# Reshaping a Minibinder Against a T9SS Target Domain

A phenylalanine sits on a strand of the target, offering a greasy ring to any binder that can cover it. Around it lie a tyrosine, several aliphatic side chains and a scattering of lysines. The target is a T9SS C-terminal target domain-containing protein from Ignavibacteria, possibly just one domain of it, and the binder is an 80-residue miniprotein. All structures and outcomes here are computed predictions, plausible but never checked by measurement.

Target sequence: MNSIFQWFEGGLAVDDENSFAVNDYKLSQNYPNPFNPVTVISYQVPVKGFITLKVYDIIGREVQTLVNEEKAAGKYEIHFDASSLSSGVYFYKILSENYSDIKKMVFLK

Starting binder: EEYEKNYFQKDDDLIINLKPFGERRKGIYKIFGYIYNKKTGDEKVLVVDFEIDSDDEEEIEKVVDEKEKEVVKELKKLLQ

The starting design laid its strands across the site, with binder F21 and F32 on that phenylalanine, target F91. Each round mutated the current lead and was judged against it. Mutations always refer to the binder.

## Round 1: R24->P + V45->L

Here's the takeaway for R24->P + V45->L: predicted binding deteriorated sharply. Binder V45, on strand 4, had rested against target Y56 and G60, while loop residue R24 had no steady contact. The variant could not be placed reliably. Leucine may have fitted poorly, or proline may have distorted the loop.

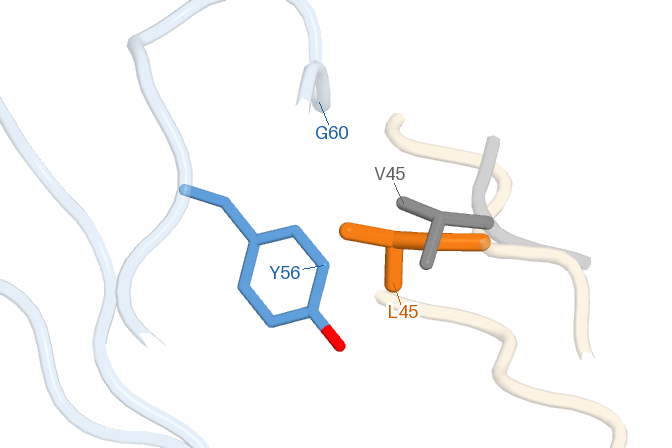
V45->L overlaid on the earlier pose near target Y56 and G60, with the old side chain gray, the new one orange and target residues blue. Throughout, dashed lines are the polar contacts of just the one model drawn; the discussion ignores those that don't recur across predictions.

## Round 2: K5->W + N17->Y

Judged against the current lead, the K5->W + N17->Y variant's modelled hold was far looser. Binder K5 was a loop residue with no regular partner. N17, on strand 2, had hydrogen-bonded to target S100 and the D101 backbone while touching I102. No dependable pose emerged, perhaps because a tyrosine ring cannot reproduce a small amide's short-range bonds.

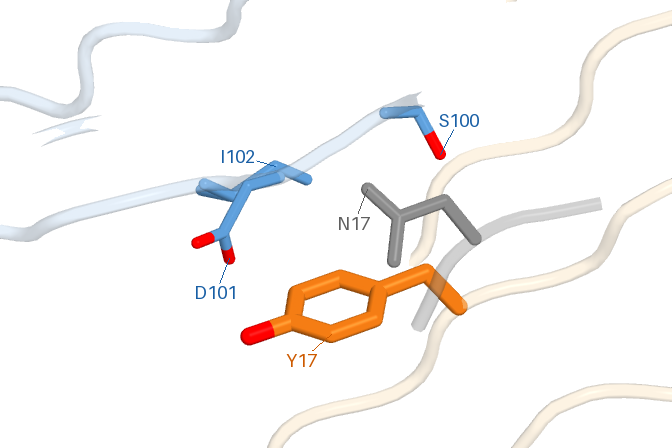
N17->Y beside target S100, D101 and I102.

## Round 3: E4->I + N17->I

E4->I + N17->I rendered the binder much less potent in the prediction. Binder loop residue E4 had no lasting contact to lose, but isoleucine at 17 had no side-chain atoms for hydrogen bonding. The pose was again uncertain, consistent with a need for asparagine there.

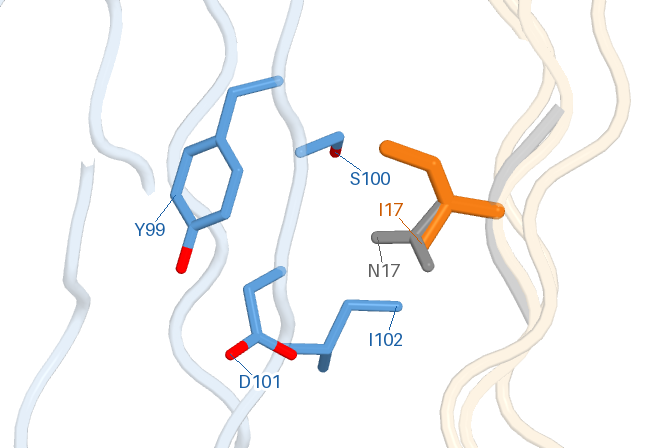
N17->I overlaid on the earlier pose, with target Y99, S100, D101 and I102.

## Round 4: E4->I + K5->Y

E4->I + K5->Y registered as a predicted regression from the current lead. Neither loop position held the target steadily before or after, so contacts do not explain it. The loss was milder than in round 3, which suggests that N17->I had added damage of its own.

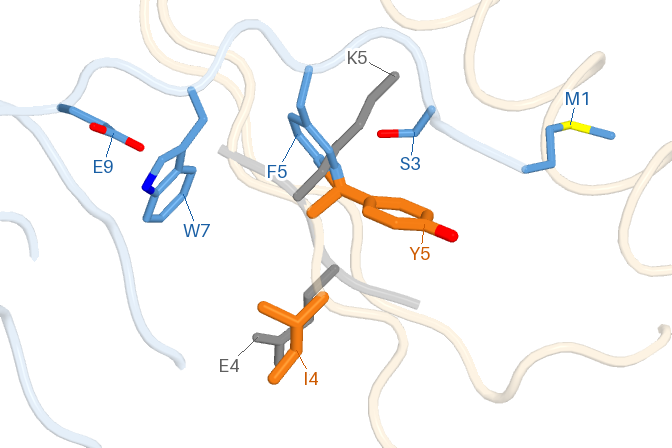
E4->I + K5->Y with target M1, S3, F5, W7 and E9.

## Round 5: F8->L + E43->Q

Predicted binding after F8->L + E43->Q was much weaker. On binder strand 1, F8 had covered target N98, Y99 and S100, whereas leucine only grazed S100. On strand 4, neutral glutamine gave up E43's salt bridge to target K54. Binder K10 also lost its hydrogen bond to target N98. Lost surface and lost charge may both have mattered.

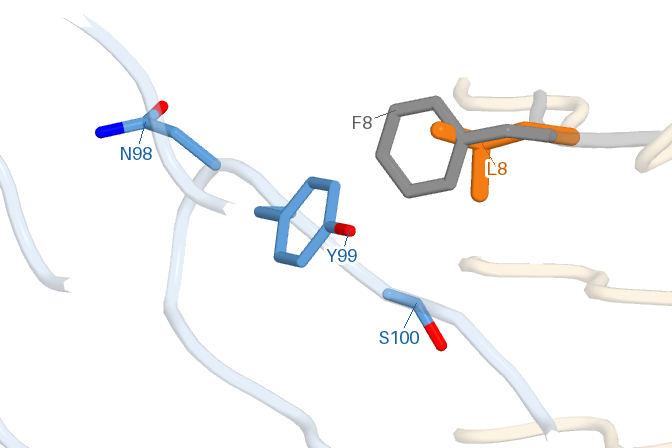
F8->L beside target N98, Y99 and S100.

## Round 6: K5->S + F32->L

It would seem that K5->S + F32->L left computed affinity far lower. Binder F32, on strand 3, had bridged target Y56, F91 and I102, and the variant found no convincing pose. Leucine plausibly could not span that patch, although the loop mutation may have contributed.

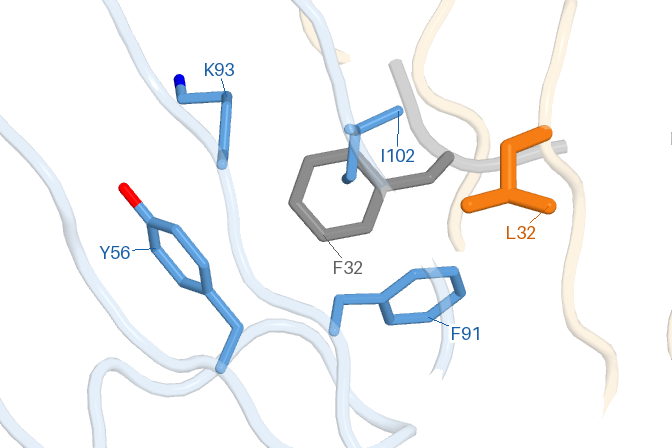
F32->L among target Y56, F91, K93 and I102.

## Round 7: I15->L + K30->P

The takeaway for I15->L + K30->P was a steep fall in predicted binding. Binder I15, on strand 2, had touched target L95, and K30, on strand 3, had touched I58. The new complex was too uncertain to read. Proline is a natural suspect because it lacks the backbone NH that strands use to pair.

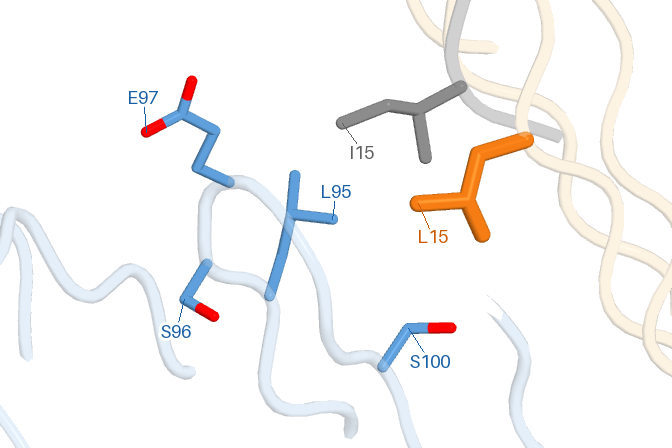
I15->L near target L95, S96, E97 and S100.

## Round 8: K10->N + I15->M

Against the current lead, the K10->N + I15->M variant's predicted hold was firmer. Binder K10, on strand 1, had hydrogen-bonded to target N98, and asparagine now bonded to that residue's backbone. Flexible M15 left target L95 for N98 and Y99.

Binder N17, Y34 and K38 gained hydrogen bonds to the target's S100 backbone, K93 and N98 respectively, though Y34 slipped off L95. A better fit around the target's loop may explain the gain. Both mutations were carried forward.

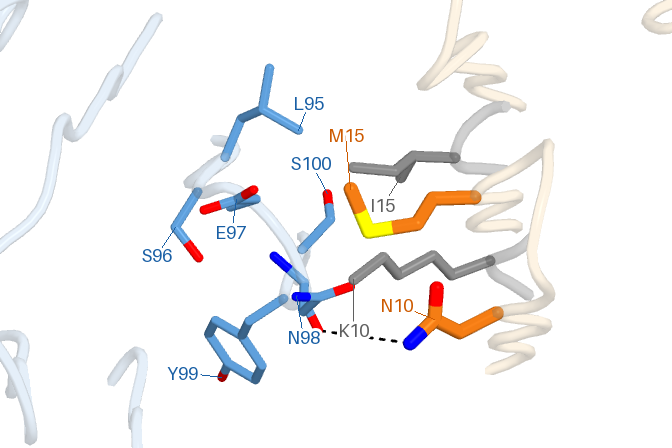
K10->N + I15->M along the target stretch from L95 to S100.

## Round 9: F8->N + E43->A

F8->N + E43->A made the binder far less potent in the model. In this lead, binder F8 lay on target S100, and E43 formed salt bridges with K54 and K93. As in round 5, ring and charge were removed together, and this time no trustworthy pose remained.

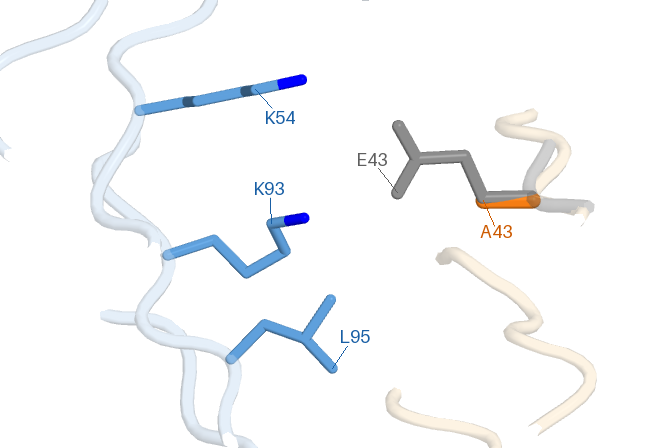
E43->A overlaid on the earlier pose, with target K54, K93 and L95.

## Round 10: K30->Y + V45->I

K30->Y + V45->I brought essentially no predicted change. Binder Y30 reached target F91 in place of I58, and I45 kept valine's contacts with Y56 and G60. The pose shifted: binder E4 and K19 gained salt bridges to target K103 and D101, while N10 and M15 let go of N98. Gains and losses may have cancelled, and the lead stayed.

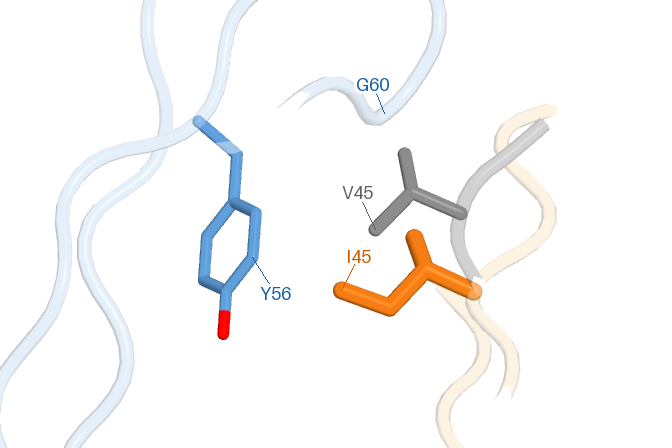
V45->I beside target Y56 and G60.

## Round 11: N6->S + V45->I

Modelled binding after N6->S + V45->I was weaker. Binder loop residue N6 had brushed target I102, and serine made no steady contact. I45 again met target Y56 and G60. Elsewhere some packing was gained, but binder Y34 and K38 lost their hydrogen bonds to target K93 and N98, a possible source of the decline.

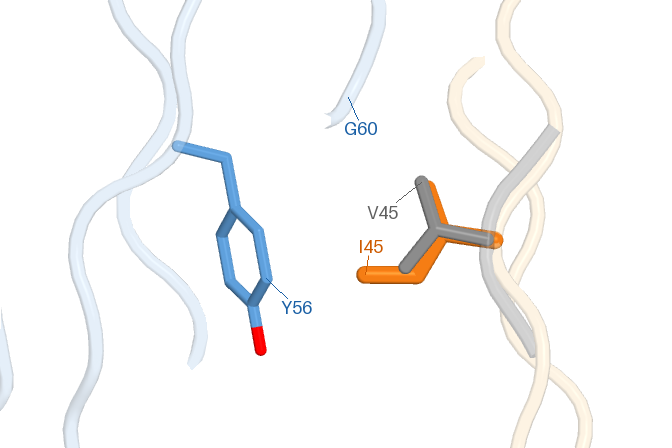
V45->I with target Y56 and G60.

## Round 12: K30->Y + E61->D

It appeared that K30->Y + E61->D left predicted affinity higher. Binder Y30 kept lysine's contact with target I58 and added F91, a suitable partner for an aromatic ring. Binder position 61, on the helix, had no steady target contact either way.

Binder N6 and N10 now bonded to the backbone of target S100 and E97, while N10 and M15 left N98 and E2's salt bridge to K104 disappeared. Tyrosine is the tempting explanation, but it brought no net gain alongside V45->I in round 10. Both mutations joined the lead.

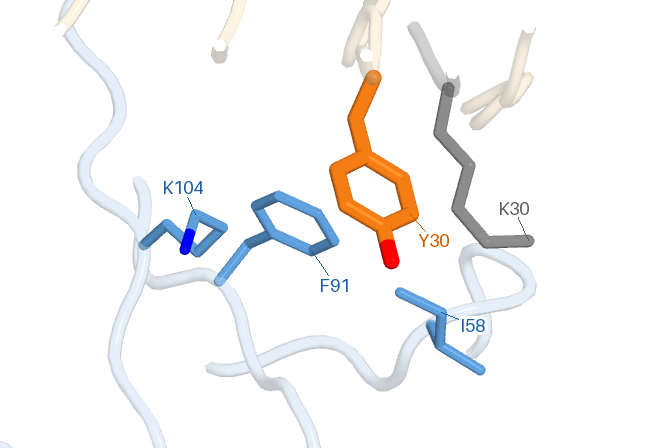
K30->Y near target I58, F91 and K104.

## Round 13: E2->H + K19->L

For E2->H + K19->L, the takeaway was that predicted binding held steady. Binder K19, on strand 2, had a salt bridge to target D101 and a hydrogen bond to the I102 backbone, but sat near the like charge of K103. Leucine instead packed against target F91, I102, K103 and K104, apparently an even trade. H2 lost the binder loop's faint touch on target K104. Neither mutation was kept.

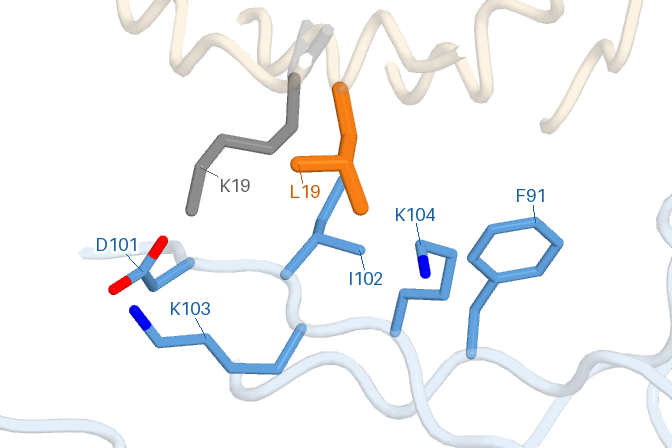
K19->L among target F91, D101, I102, K103 and K104.

## Round 14: K19->Q + F32->I

Compared with the current lead, the K19->Q + F32->I variant's computed grip was much looser. Binder Q19 merely skimmed target D101 and I102, providing neither lysine's salt bridge nor leucine's packing. I32 retained target F91 and I102 but lost Y56 and K93, and the pose moved. Either mutation could have been costly.

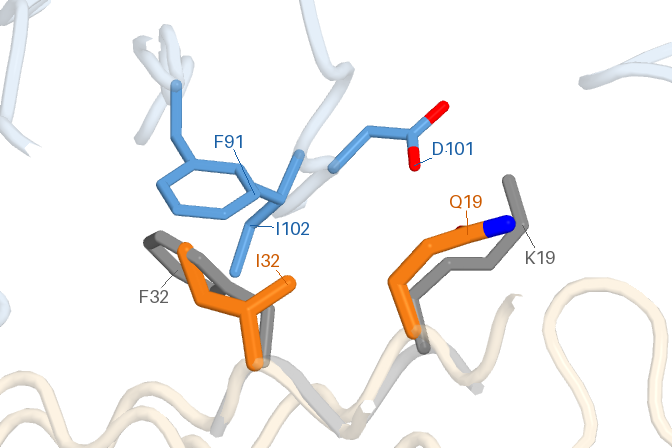
K19->Q + F32->I with target F91, D101 and I102, the old binder overlaid on the new pose.

## Round 15: E2->D + F21->W

E2->D + F21->W rendered the binder far less potent by prediction. On binder strand 2, tryptophan met the same target residues as F21: F91, I102, K103 and K104. However, binder Y30 lost target F91 and F32 lost K93, so the larger ring may have disturbed its neighbours. D2 gave up only a marginal contact with target K104.

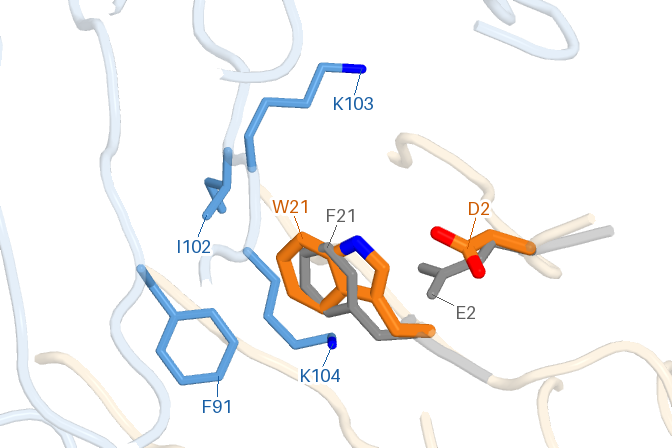
E2->D + F21->W with target F91, I102, K103 and K104, the old binder overlaid on the new pose.

## Round 16: K19->M + V47->A

K19->M + V47->A came out level with the current lead in the model. Binder M19 made the same contacts as leucine had. On strand 4, V47 had touched target I58, I59, G60 and F91, whereas alanine kept only I59. New contacts, including a salt bridge from binder E4 to target K104, may have compensated. The lead was unchanged.

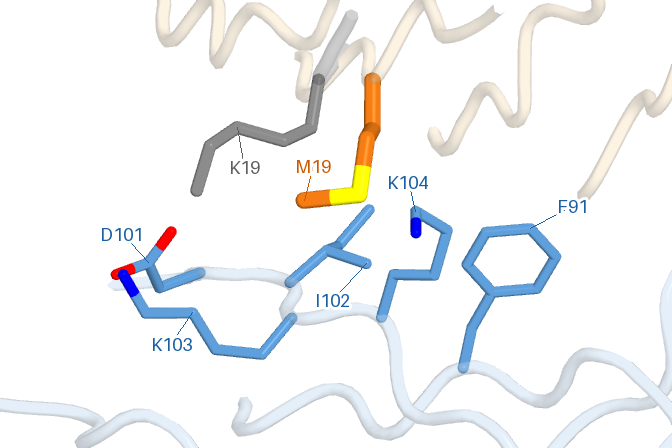
K19->M among target F91, D101, I102, K103 and K104.

## Round 17: M15->W + F21->Y

Expected binding after M15->W + F21->Y was far weaker. Binder M15 had been resting on target L95, but tryptophan scarcely reached S100. Y21 kept target F91 and K104 and bonded to the I102 backbone, yet no longer packed against I102 or K103. Binder F8 also left target N98 and Y99. The added bulk may have unseated the interface.

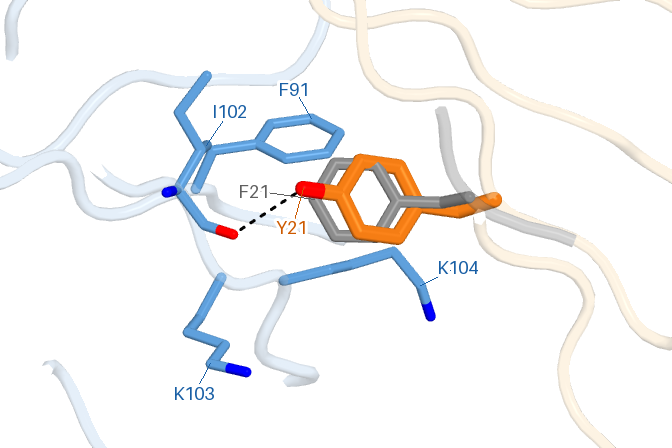
F21->Y beside target F91, I102, K103 and K104.

## Round 18: F21->V + E43->Q

It would seem that F21->V + E43->Q left modelled affinity much lower. Binder V21 reached only target K104, and Q43 swapped the K54 salt bridge for a glancing contact with L95. Binder K19 also lost its bond to the target I102 backbone. Valine was probably too small, though the lost charge confounds that reading.

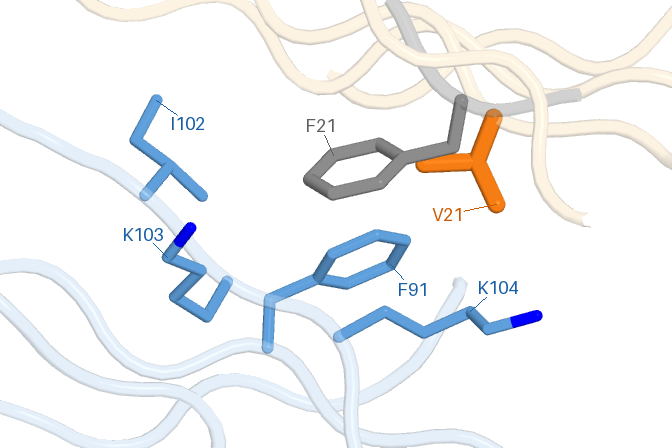
F21->V with target F91, I102, K103 and K104.

## Round 19: Y34->F + Y36->R

Y34->F + Y36->R was a predicted improvement on the current lead. On binder strand 3, F34 kept tyrosine's packing against target K93 and L95, so the hydroxyl seemed dispensable. Y36 had no steady contact in this lead, and arginine only brushed target L95. These small contact changes do not explain the gain. Both mutations were kept.

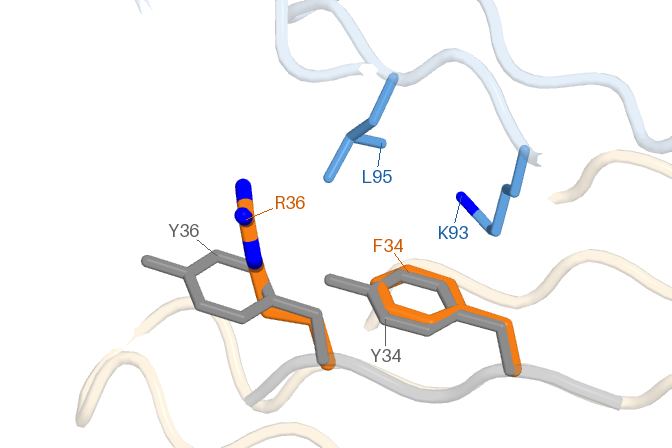
Y34->F + Y36->R near target K93 and L95.

## What the target wants

The best design carried K10->N + I15->M + K30->Y + Y34->F + Y36->R + E61->D. It was predicted to bind far better than the start, with a confidently modelled interface.

Final binder: EEYEKNYFQNDDDLMINLKPFGERRKGIYYIFGFIRNKKTGDEKVLVVDFEIDSDDEEEIDKVVDEKEKEVVKELKKLLQ

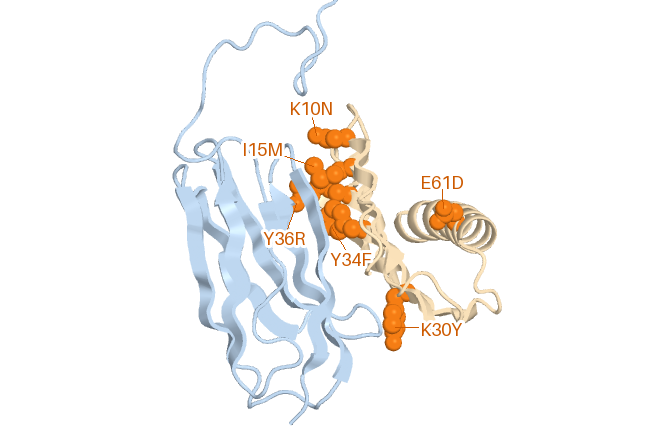
The final complex, with the target pale blue, the binder pale orange and side chains that differ from the start as orange spheres.

Because mutations came in pairs, preferences at single positions remain inferences. The predictions favor an aromatic cover over target F91, built from binder F21, Y30 and F32, with F34 against target K93 and L95. Binder V45 and V47 extend it toward target Y56 and the I58 to G60 loop.

Along target E97 to D101, they favor asparagines at binder 6, 10 and 17 for backbone hydrogen bonds, with F8 lying across the stretch and M15 on nearby L95. Binder position 19 appears to accept either lysine for target D101 or a hydrophobic leucine or methionine. Glutamate at binder 43 seems worth keeping: its salt bridge was absent from the final model, but every variant that removed it fared much worse.

The predictions disfavor replacing binder N17 or F21, shrinking F8 or F32, and putting proline into a strand. Even extra bulk that preserved a residue's own contacts could come with a large predicted loss, so the fit of its neighbours deserves equal attention.